A cysteine in an exposed loop lies at the center of this binding site on the methylmalonic aciduria and homocystinuria type D protein from Bacillariophyta, the diatoms. Around it are a helix bearing charged side chains, further loops, and strands with several hydrophobic residues. The design set against this surface is a 64-residue minibinder.

Target sequence: MGTSKTRAEYGQTSSTLWGPYSLQLAPSTSPLEISMHTLPKPLLREFHHVFPEENLKLPAVDEACEFLAIPTNQHAVEDLVAIGDKIEQEKDRCLNVFMEFANDFCRKLQQAGYWADFIDPCSGLPMLTLNCNKVYSEVDGMECCLGYRSYSAGFCKILEHPLWGSAVYPATMFVYAPRAVVQHLLETY

Starting binder: SYRKNVKLLREVLIENPSFSKEEIFAEYKKRAIEKGLDESLFPKIEPISKILYDNQDAPIPQGF

Predicted complex (target, then binder):
Amino acid sequence: MGTSKTRAEYGQTSSTLWGPYSLQLAPSTSPLEISMHTLPKPLLREFHHVFPEENLKLPAVDEACEFLAIPTNQHAVEDLVAIGDKIEQEKDRCLNVFMEFANDFCRKLQQAGYWADFIDPCSGLPMLTLNCNKVYSEVDGMECCLGYRSYSAGFCKILEHPLWGSAVYPATMFVYAPRAVVQHLLETY
Amino acid sequence: SYRKNVKLLREVLIENPSFSKEEIFAEYKKRAIEKGLDESLFPKIEPISKILYDNQDAPIPQGF
Repeated sequence: MGTSKTRAEYGQTSSTLWGPYSLQLAPSTSPLEISMHTLPKPLLREFHHVFPEENLKLPAVDEACEFLAIPTNQHAVEDLVAIGDKIEQEKDRCLNVFMEFANDFCRKLQQAGYWADFIDPCSGLPMLTLNCNKVYSEVDGMECCLGYRSYSAGFCKILEHPLWGSAVYPATMFVYAPRAVVQHLLETY
Repeated sequence: SYRKNVKLLREVLIENPSFSKEEIFAEYKKRAIEKGLDESLFPKIEPISKILYDNQDAPIPQGF
């Protein structure tokens, strides 16, 4: 079922474990492009800065558990670097799609006894882990996991999707769990 | 909406680099009231305001 979808040929790095696949979360919403990665070595310092070990409630020792990054991307109907009410409405739509999915996904992993969190695309802050007060560099994370390009525009860093350019809404989840468990959960969507 | 409140907070931060933490949050609330934004979000925004003030070197997220 989940494996009947075509995996993207882009977004493959040495960290890639699964995907990218486009998941249709609801008939009336845009798909969410999702992949699962080992935590890339260049990202390790920032990850532990944003998520200090003392702030995490990791499960009892499970030799199969590891930190995994789960970047997501949505194809926006418009270039999101533009200005206007239509752009703001599109960002709101993308945010809501991600927030609903991320909350459900992370809750299911937490109920199974694993650590899971996601980054608020608005503030750049962890949503579920208490006392994590550092902004995650979303676009840098996407470069590390997916190999996409980016550029700076004013105070923002802008991700360039291989097919969509800057008409992309990036957002990231993180988990501490076995790969097979996480992949199986992703395939239930 | 929550996103609109965070966006306004970031605009205040960008426009007023010399403001204190307290001045930033006060200015954000003033503008939020003027724009008719949801004031029930102020308790949620206040800790975010302090954190973003302390993270001035981080790029603004693409999704803000």

Nothing here is measured: every structure is a prediction, and every effect on binding is a judgment computed from the modelled interface. Positions 1 to 64 refer to the binder, and all higher numbers refer to the target.

In the starting design, the binder's first helix lies across the central cysteine, C122. Y2 hydrogen bonds to the target's D120, while R3 forms salt bridges with E88 and D92. I51, in the third helix, rests against L125 and N133. The binder's tail then runs along the target, with N55 bonding to the backbone of N133 and V135, I60 pairing backbones with F155, and Q62 reaching I158, L159 and P170. Each mutant is made from and compared with the running best, initially this design.

R3->L, in the first helix, is predicted to bind more weakly. Besides its salt bridges, the arginine bonds to the backbone of E88 and lies along K91, L95 and C122. Leucine keeps only the contact with L95, and the tail loses contacts at G63 and F64. A purely hydrocarbon side chain probably has too little to offer the acidic face of the target helix.

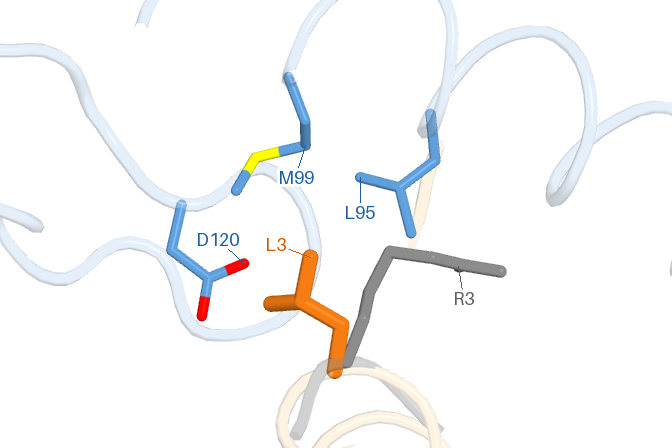
R3->L near target residues L95, M99 and D120 (blue), with the old side chain in gray, the new one in orange, and the old binder laid onto the new pose. Throughout, dashed lines are the polar contacts of just the one model drawn; the text counts only contacts that most of the models share.

With Y2->T/Q62->E, predicted affinity falls sharply. The mutant removes the ring that meets D120 and C122, and puts a negative charge where a neutral amide bonds to the backbone of L159 and V168. No reliable bound arrangement emerges, so the new contacts are unknown and the loss cannot be assigned to either replacement.

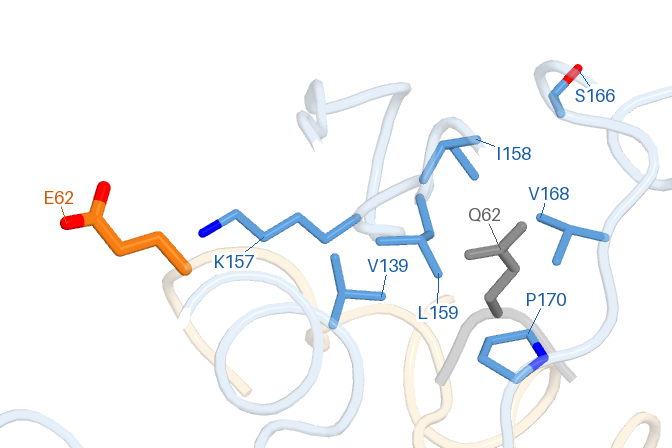
Q62->E laid onto the earlier design's pose, near target residues I158, L159, V168 and P170.

I51->Y/G63->Y is strongly disfavored by the calculation. Y51 retains L125 and N133 and adds V135. In the tail, Y63 trades the glycine's backbone bond to Y169 for packing against Y169 and P170, and it bonds to the backbone of L159, which Q62 releases. The new ring may be displacing its neighbor, although the two replacements are not separated.

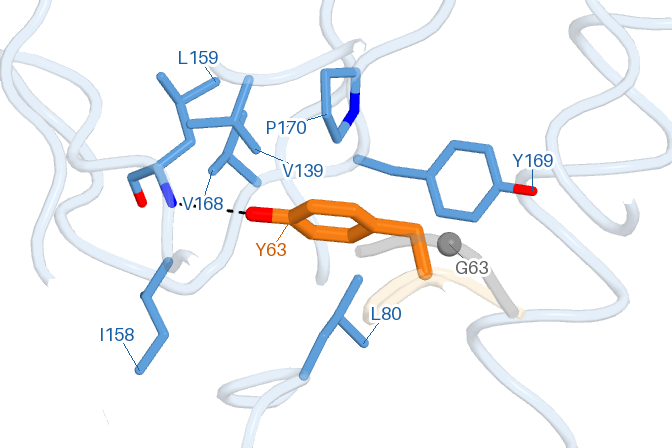
G63->Y with target residues I158, L159, V168, Y169 and P170.

I51->V leaves computed binding about where it was. Valine, also branched and hydrophobic, touches L125 and N133 just as isoleucine does, so the extra carbon appears dispensable. The starting design remains the running best.

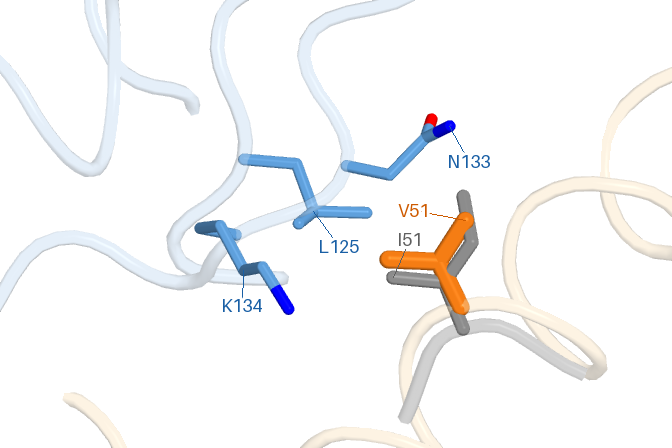
I51->V with target residues L125, N133 and K134.

K4->A/Y53->H outperforms the running best in silico. K4, in the first helix, only grazes D92, and alanine makes no lasting contact. Position 53, in the third helix, has no steady partner with either side chain. Nearby, S1 gains a hydrogen bond to D92, Y2 shifts its packing from C122 to L95, and V6 meets S123, while R3 and K7 stop packing against E88. The benefit may come from a small resettling of the helix, but neither replacement can be credited alone. Both are carried forward.

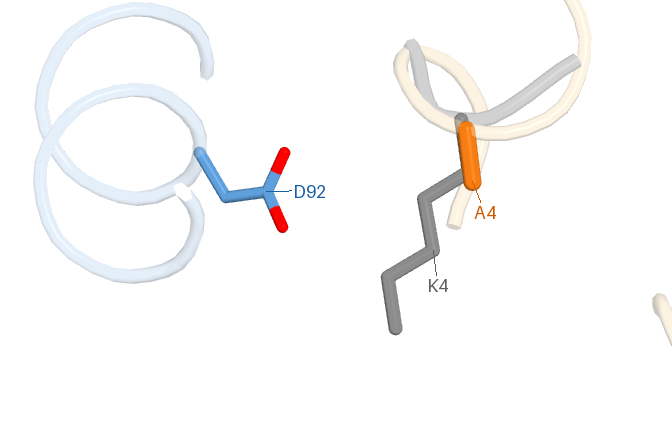
K4->A beside target residue D92.

Computed binding goes down with R3->Q. Glutamine hydrogen bonds to D92 and the backbone of K91 and still touches C122, but it forms no salt bridges and no longer reaches L95. In this background its neutral bonds seem an incomplete substitute for the arginine's contacts.

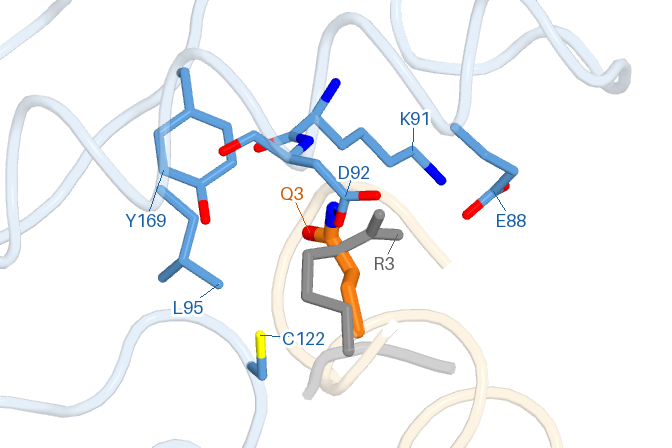
R3->Q with target residues E88, K91, D92, L95 and C122.

Y2->F is predicted to bind far more weakly. Tyrosine sits against L95 and D120 and hydrogen bonds to the latter, whereas phenylalanine only brushes D120. The bond from S1 to D92 also disappears. Since the two rings differ only by a hydroxyl, its bond to the aspartate is the likely anchor for this end of the helix.

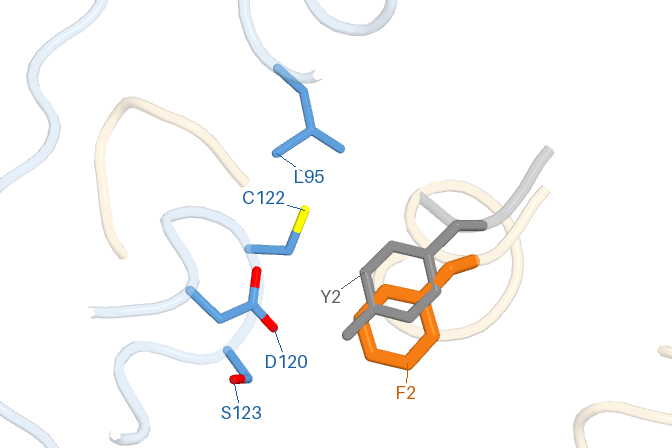
Y2->F with target residues L95, D120, C122 and S123.

R3->K/Q62->V underperforms in silico by a wide margin. Lysine keeps a salt bridge to E88 but loses the one to D92, along with the backbone bond. Valine has no amide to offer the backbone of L159 and touches only P170. Both ends of the interface change, so this mutant alone does not apportion the loss.

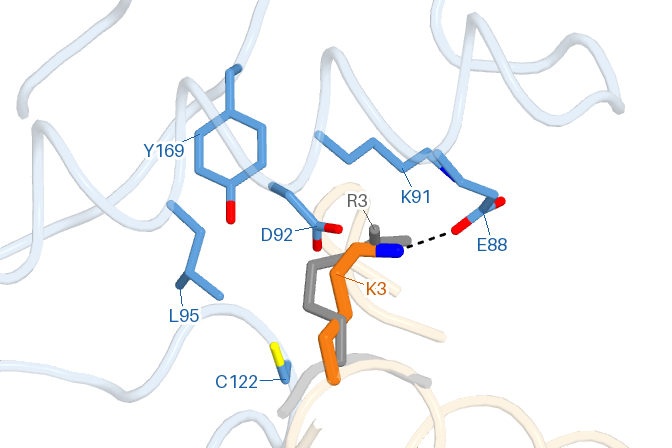
R3->K with target residues E88, K91, D92, L95 and C122.

For R3->E/I51->V, computed binding goes down steeply, and the binder cannot be placed on the target with confidence. Because I51->V alone makes little difference in the starting design, the glutamate is the likelier cause. It would bring a negative charge up to E88 and D92, turning attraction into repulsion.

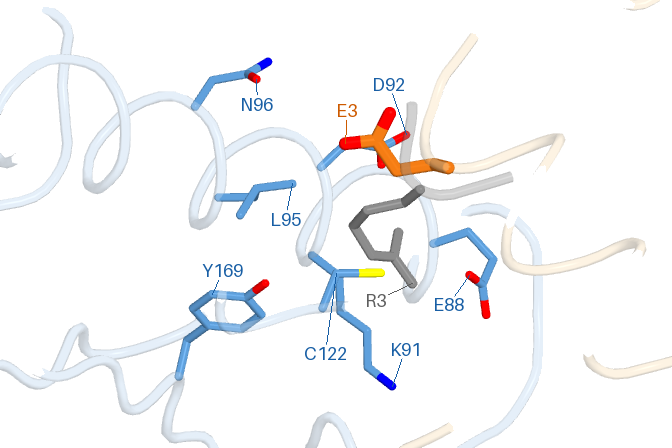
R3->E laid onto the earlier design's pose, near target residues E88, K91, D92 and L95.

R3->K on its own is heavily disfavored by the calculation. Lysine lies along K91, D92, L95 and C122 as arginine does, but here makes neither the salt bridges nor the bond to the backbone of E88. Positive charge alone is evidently insufficient, perhaps because a compact amine cannot span the partners that arginine's broad guanidinium group reaches. This replacement could also account for much of the loss in R3->K/Q62->V.

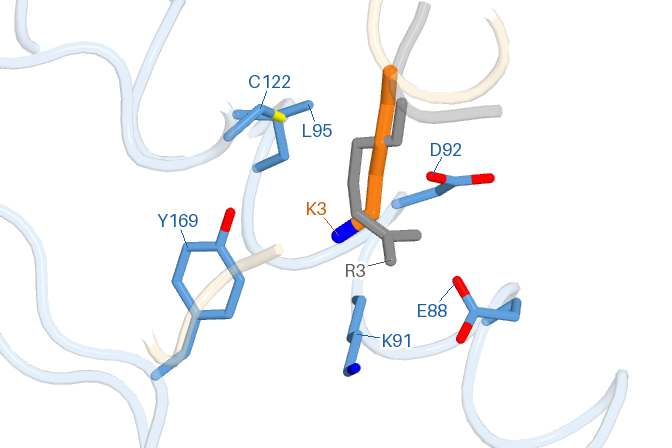
R3->K among target residues E88, K91, D92, L95, C122 and Y169.

Predicted affinity falls a long way with R3->W. The indole settles against L95, M99, D120 and M127, giving up the arginine's polar links to E88 and D92. The new packing apparently does not repay leaving the acidic patch.

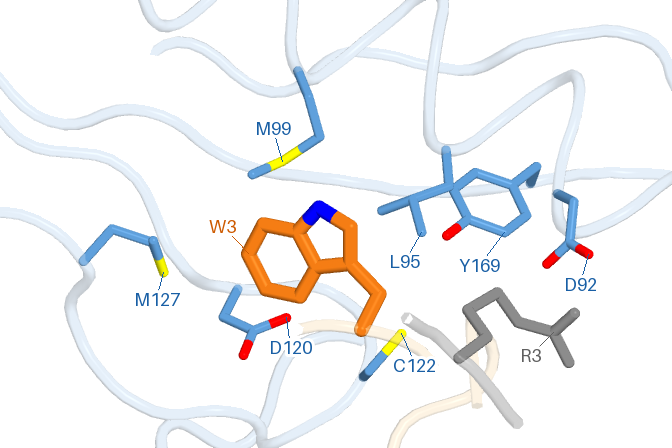
R3->W with target residues D92, L95, M99, D120 and M127.

L52->A, in the third helix, is predicted to bind much more weakly. Leucine rests on the target's L125. Alanine loses that contact, and the binder moves into a pose in which A52 pairs backbones with N133, while P61 leaves S123 and G63 loses its bond to Y169. The hydrophobic contact between the leucines probably helps hold the whole binder in register.

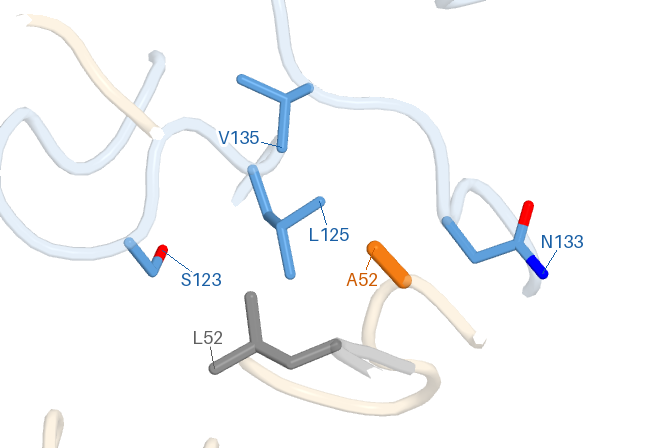
L52->A with target residues S123, L125, N133 and V135.

With R10->W, in the first helix, predicted affinity rises sharply. R10 bonds to the backbone of C122 and S123 in the starting design, but has no persistent contact in the running best. Tryptophan hydrogen bonds to the backbone of C122. Meanwhile Y2 moves back from L95 to C122, and R3 and K7 again pack against E88. A rigid indole may present its donor to the central loop more steadily than a flexible arginine can. W10 joins the running best.

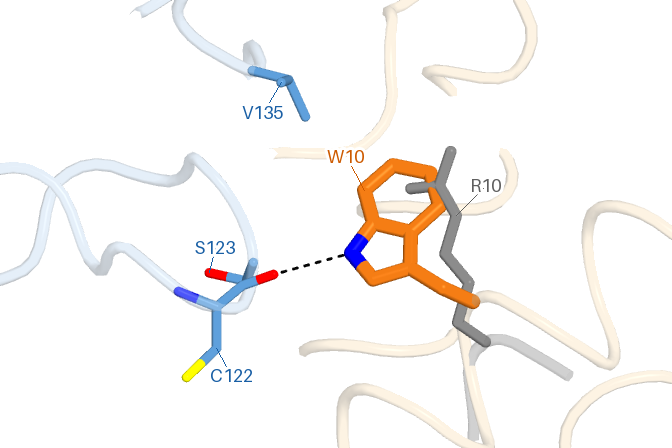
R10->W with target residues C122, S123 and V135.

The calculation strongly disfavors R3->K/G63->L. The binder shifts, K3 finds no stable partner, and Y2 stops packing against D120 and C122. L63 lies against Y169 and P170 but lacks the glycine's backbone bond. Given its earlier result, lysine may be enough to explain the loss, which leaves the leucine's share unknown.

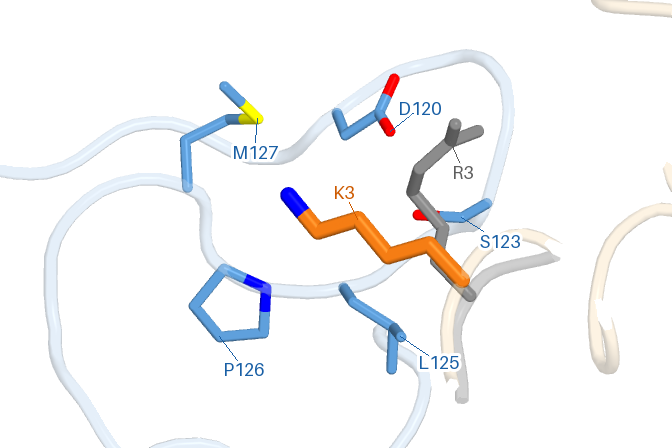
R3->K with the old binder laid onto the new pose, near target residues D120, S123, L125, P126 and M127.

I48->R/L52->A greatly underperforms in silico. In the running best, I48 sits at the edge of contact with S123 and L125, and L52 leans on L125. The mutant yields no trustworthy pose from which to read new contacts. Its result agrees with that of L52->A alone, so any further cost of a charge beside this hydrophobic spot is unresolved.

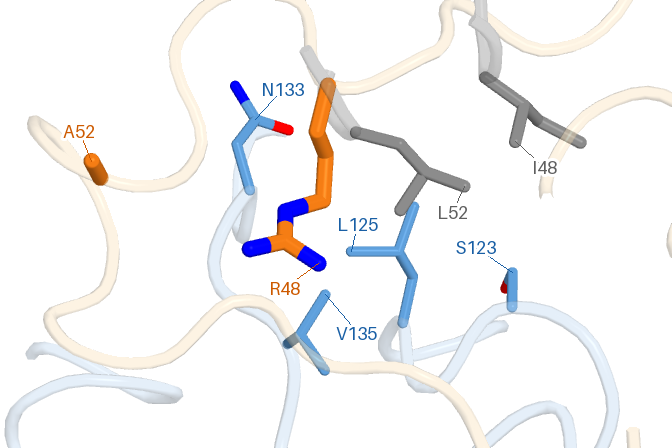
I48->R/L52->A laid onto the earlier design's pose, near target residues S123, L125, N133 and V135.

R3->N sends computed binding far down. Asparagine hydrogen bonds to E88 and touches K91 and C122, but the salt bridges and all contact with D92 and L95 are gone. In the tail, G63 releases Y169 and F64 leaves C122. Failure to engage D92 may contribute to the loss.

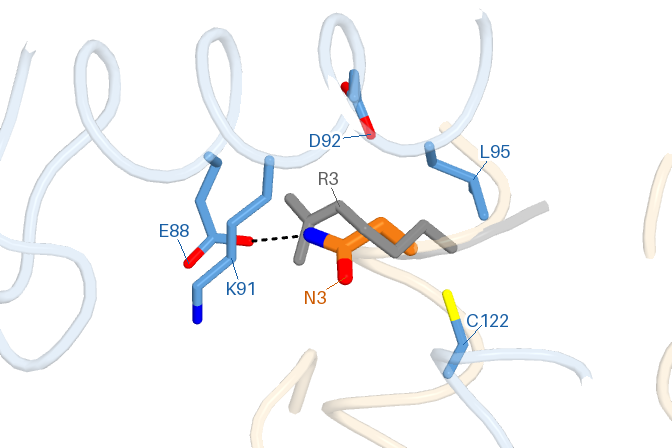
R3->N with target residues E88, K91, D92, L95 and C122.

F64->V, at the tip of the tail, is predicted to bind more tightly. Phenylalanine touches C122 and C156 and bonds through its backbone to K91, while valine keeps only C122. R3 and K7 also lose some packing, so the contacts do not explain the gain. A smaller residue may simply fit more easily beside the central loop. V64 is carried forward.

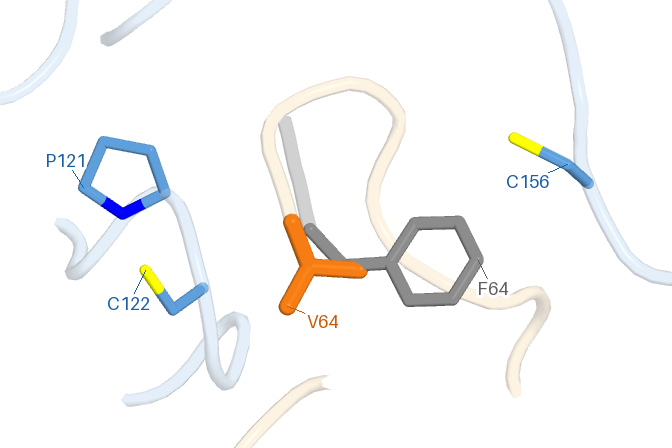
F64->V with target residues P121, C122 and C156.

Predicted affinity is essentially unchanged by R3->T. Threonine lies against K91 and D92 and hydrogen bonds to D92, but the salt bridges are lost, as is the bond from G63 to Y169. Salt bridges at position 3 are therefore not indispensable, at least alongside W10 and V64. The contacts do not show why threonine is tolerated when glutamine, which also bonds to D92, is disfavored in an earlier background. The running best keeps R3.

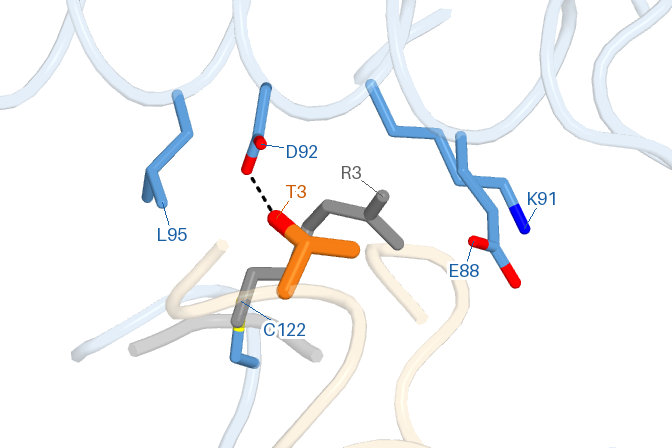
R3->T with target residues E88, K91, D92, L95 and C122.

The best design overall carries K4->A/R10->W/Y53->H/F64->V. It is predicted to bind far more tightly than the starting design, and its interface is modelled with confidence.

Final binder: SYRANVKLLWEVLIENPSFSKEEIFAEYKKRAIEKGLDESLFPKIEPISKILHDNQDAPIPQGV

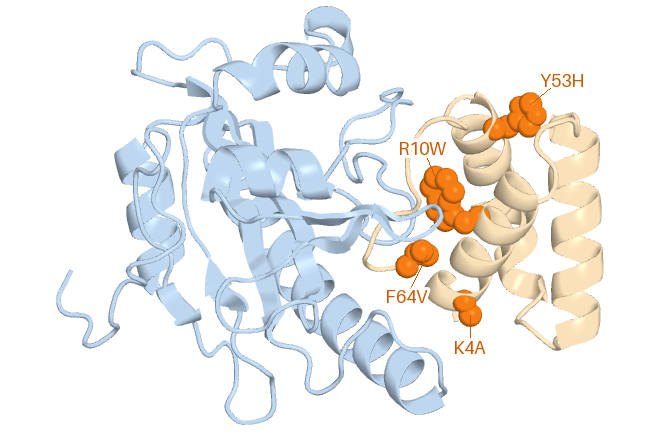
The whole final complex, with the target in pale blue, the binder in pale orange, and the side chains that differ from the start as orange spheres.

For this target, the predictions favor a binder that surrounds the C122 loop and makes well-placed hydrogen bonds from its first helix. Position 2 calls for tyrosine, whose hydroxyl can reach D120. Position 10 does much better with tryptophan, bonded to the backbone of C122, than with arginine. At position 3, facing E88 and D92, no replacement surpasses arginine and only threonine matches it, in the one background tested. Leucine, glutamine, asparagine, lysine and tryptophan are disfavored there, as glutamate probably is.

In the third helix, the calculations favor hydrophobic cover for L125, with leucine at 52 and either isoleucine or valine at 51. Alanine at 4 and histidine at 53 are favored as a pair, without steady contacts of their own. The preferred tail keeps the amide of Q62 against the backbone of L159, has glycine at 63, and ends in valine rather than phenylalanine, though the evidence at 62 and 63 comes only from double mutants. N55 and I60 also bond to the target's backbone but are not varied. The predictions argue most clearly against removing the hydroxyl at 2, cutting position 52 back to alanine, and treating lysine as a stand-in for arginine at 3.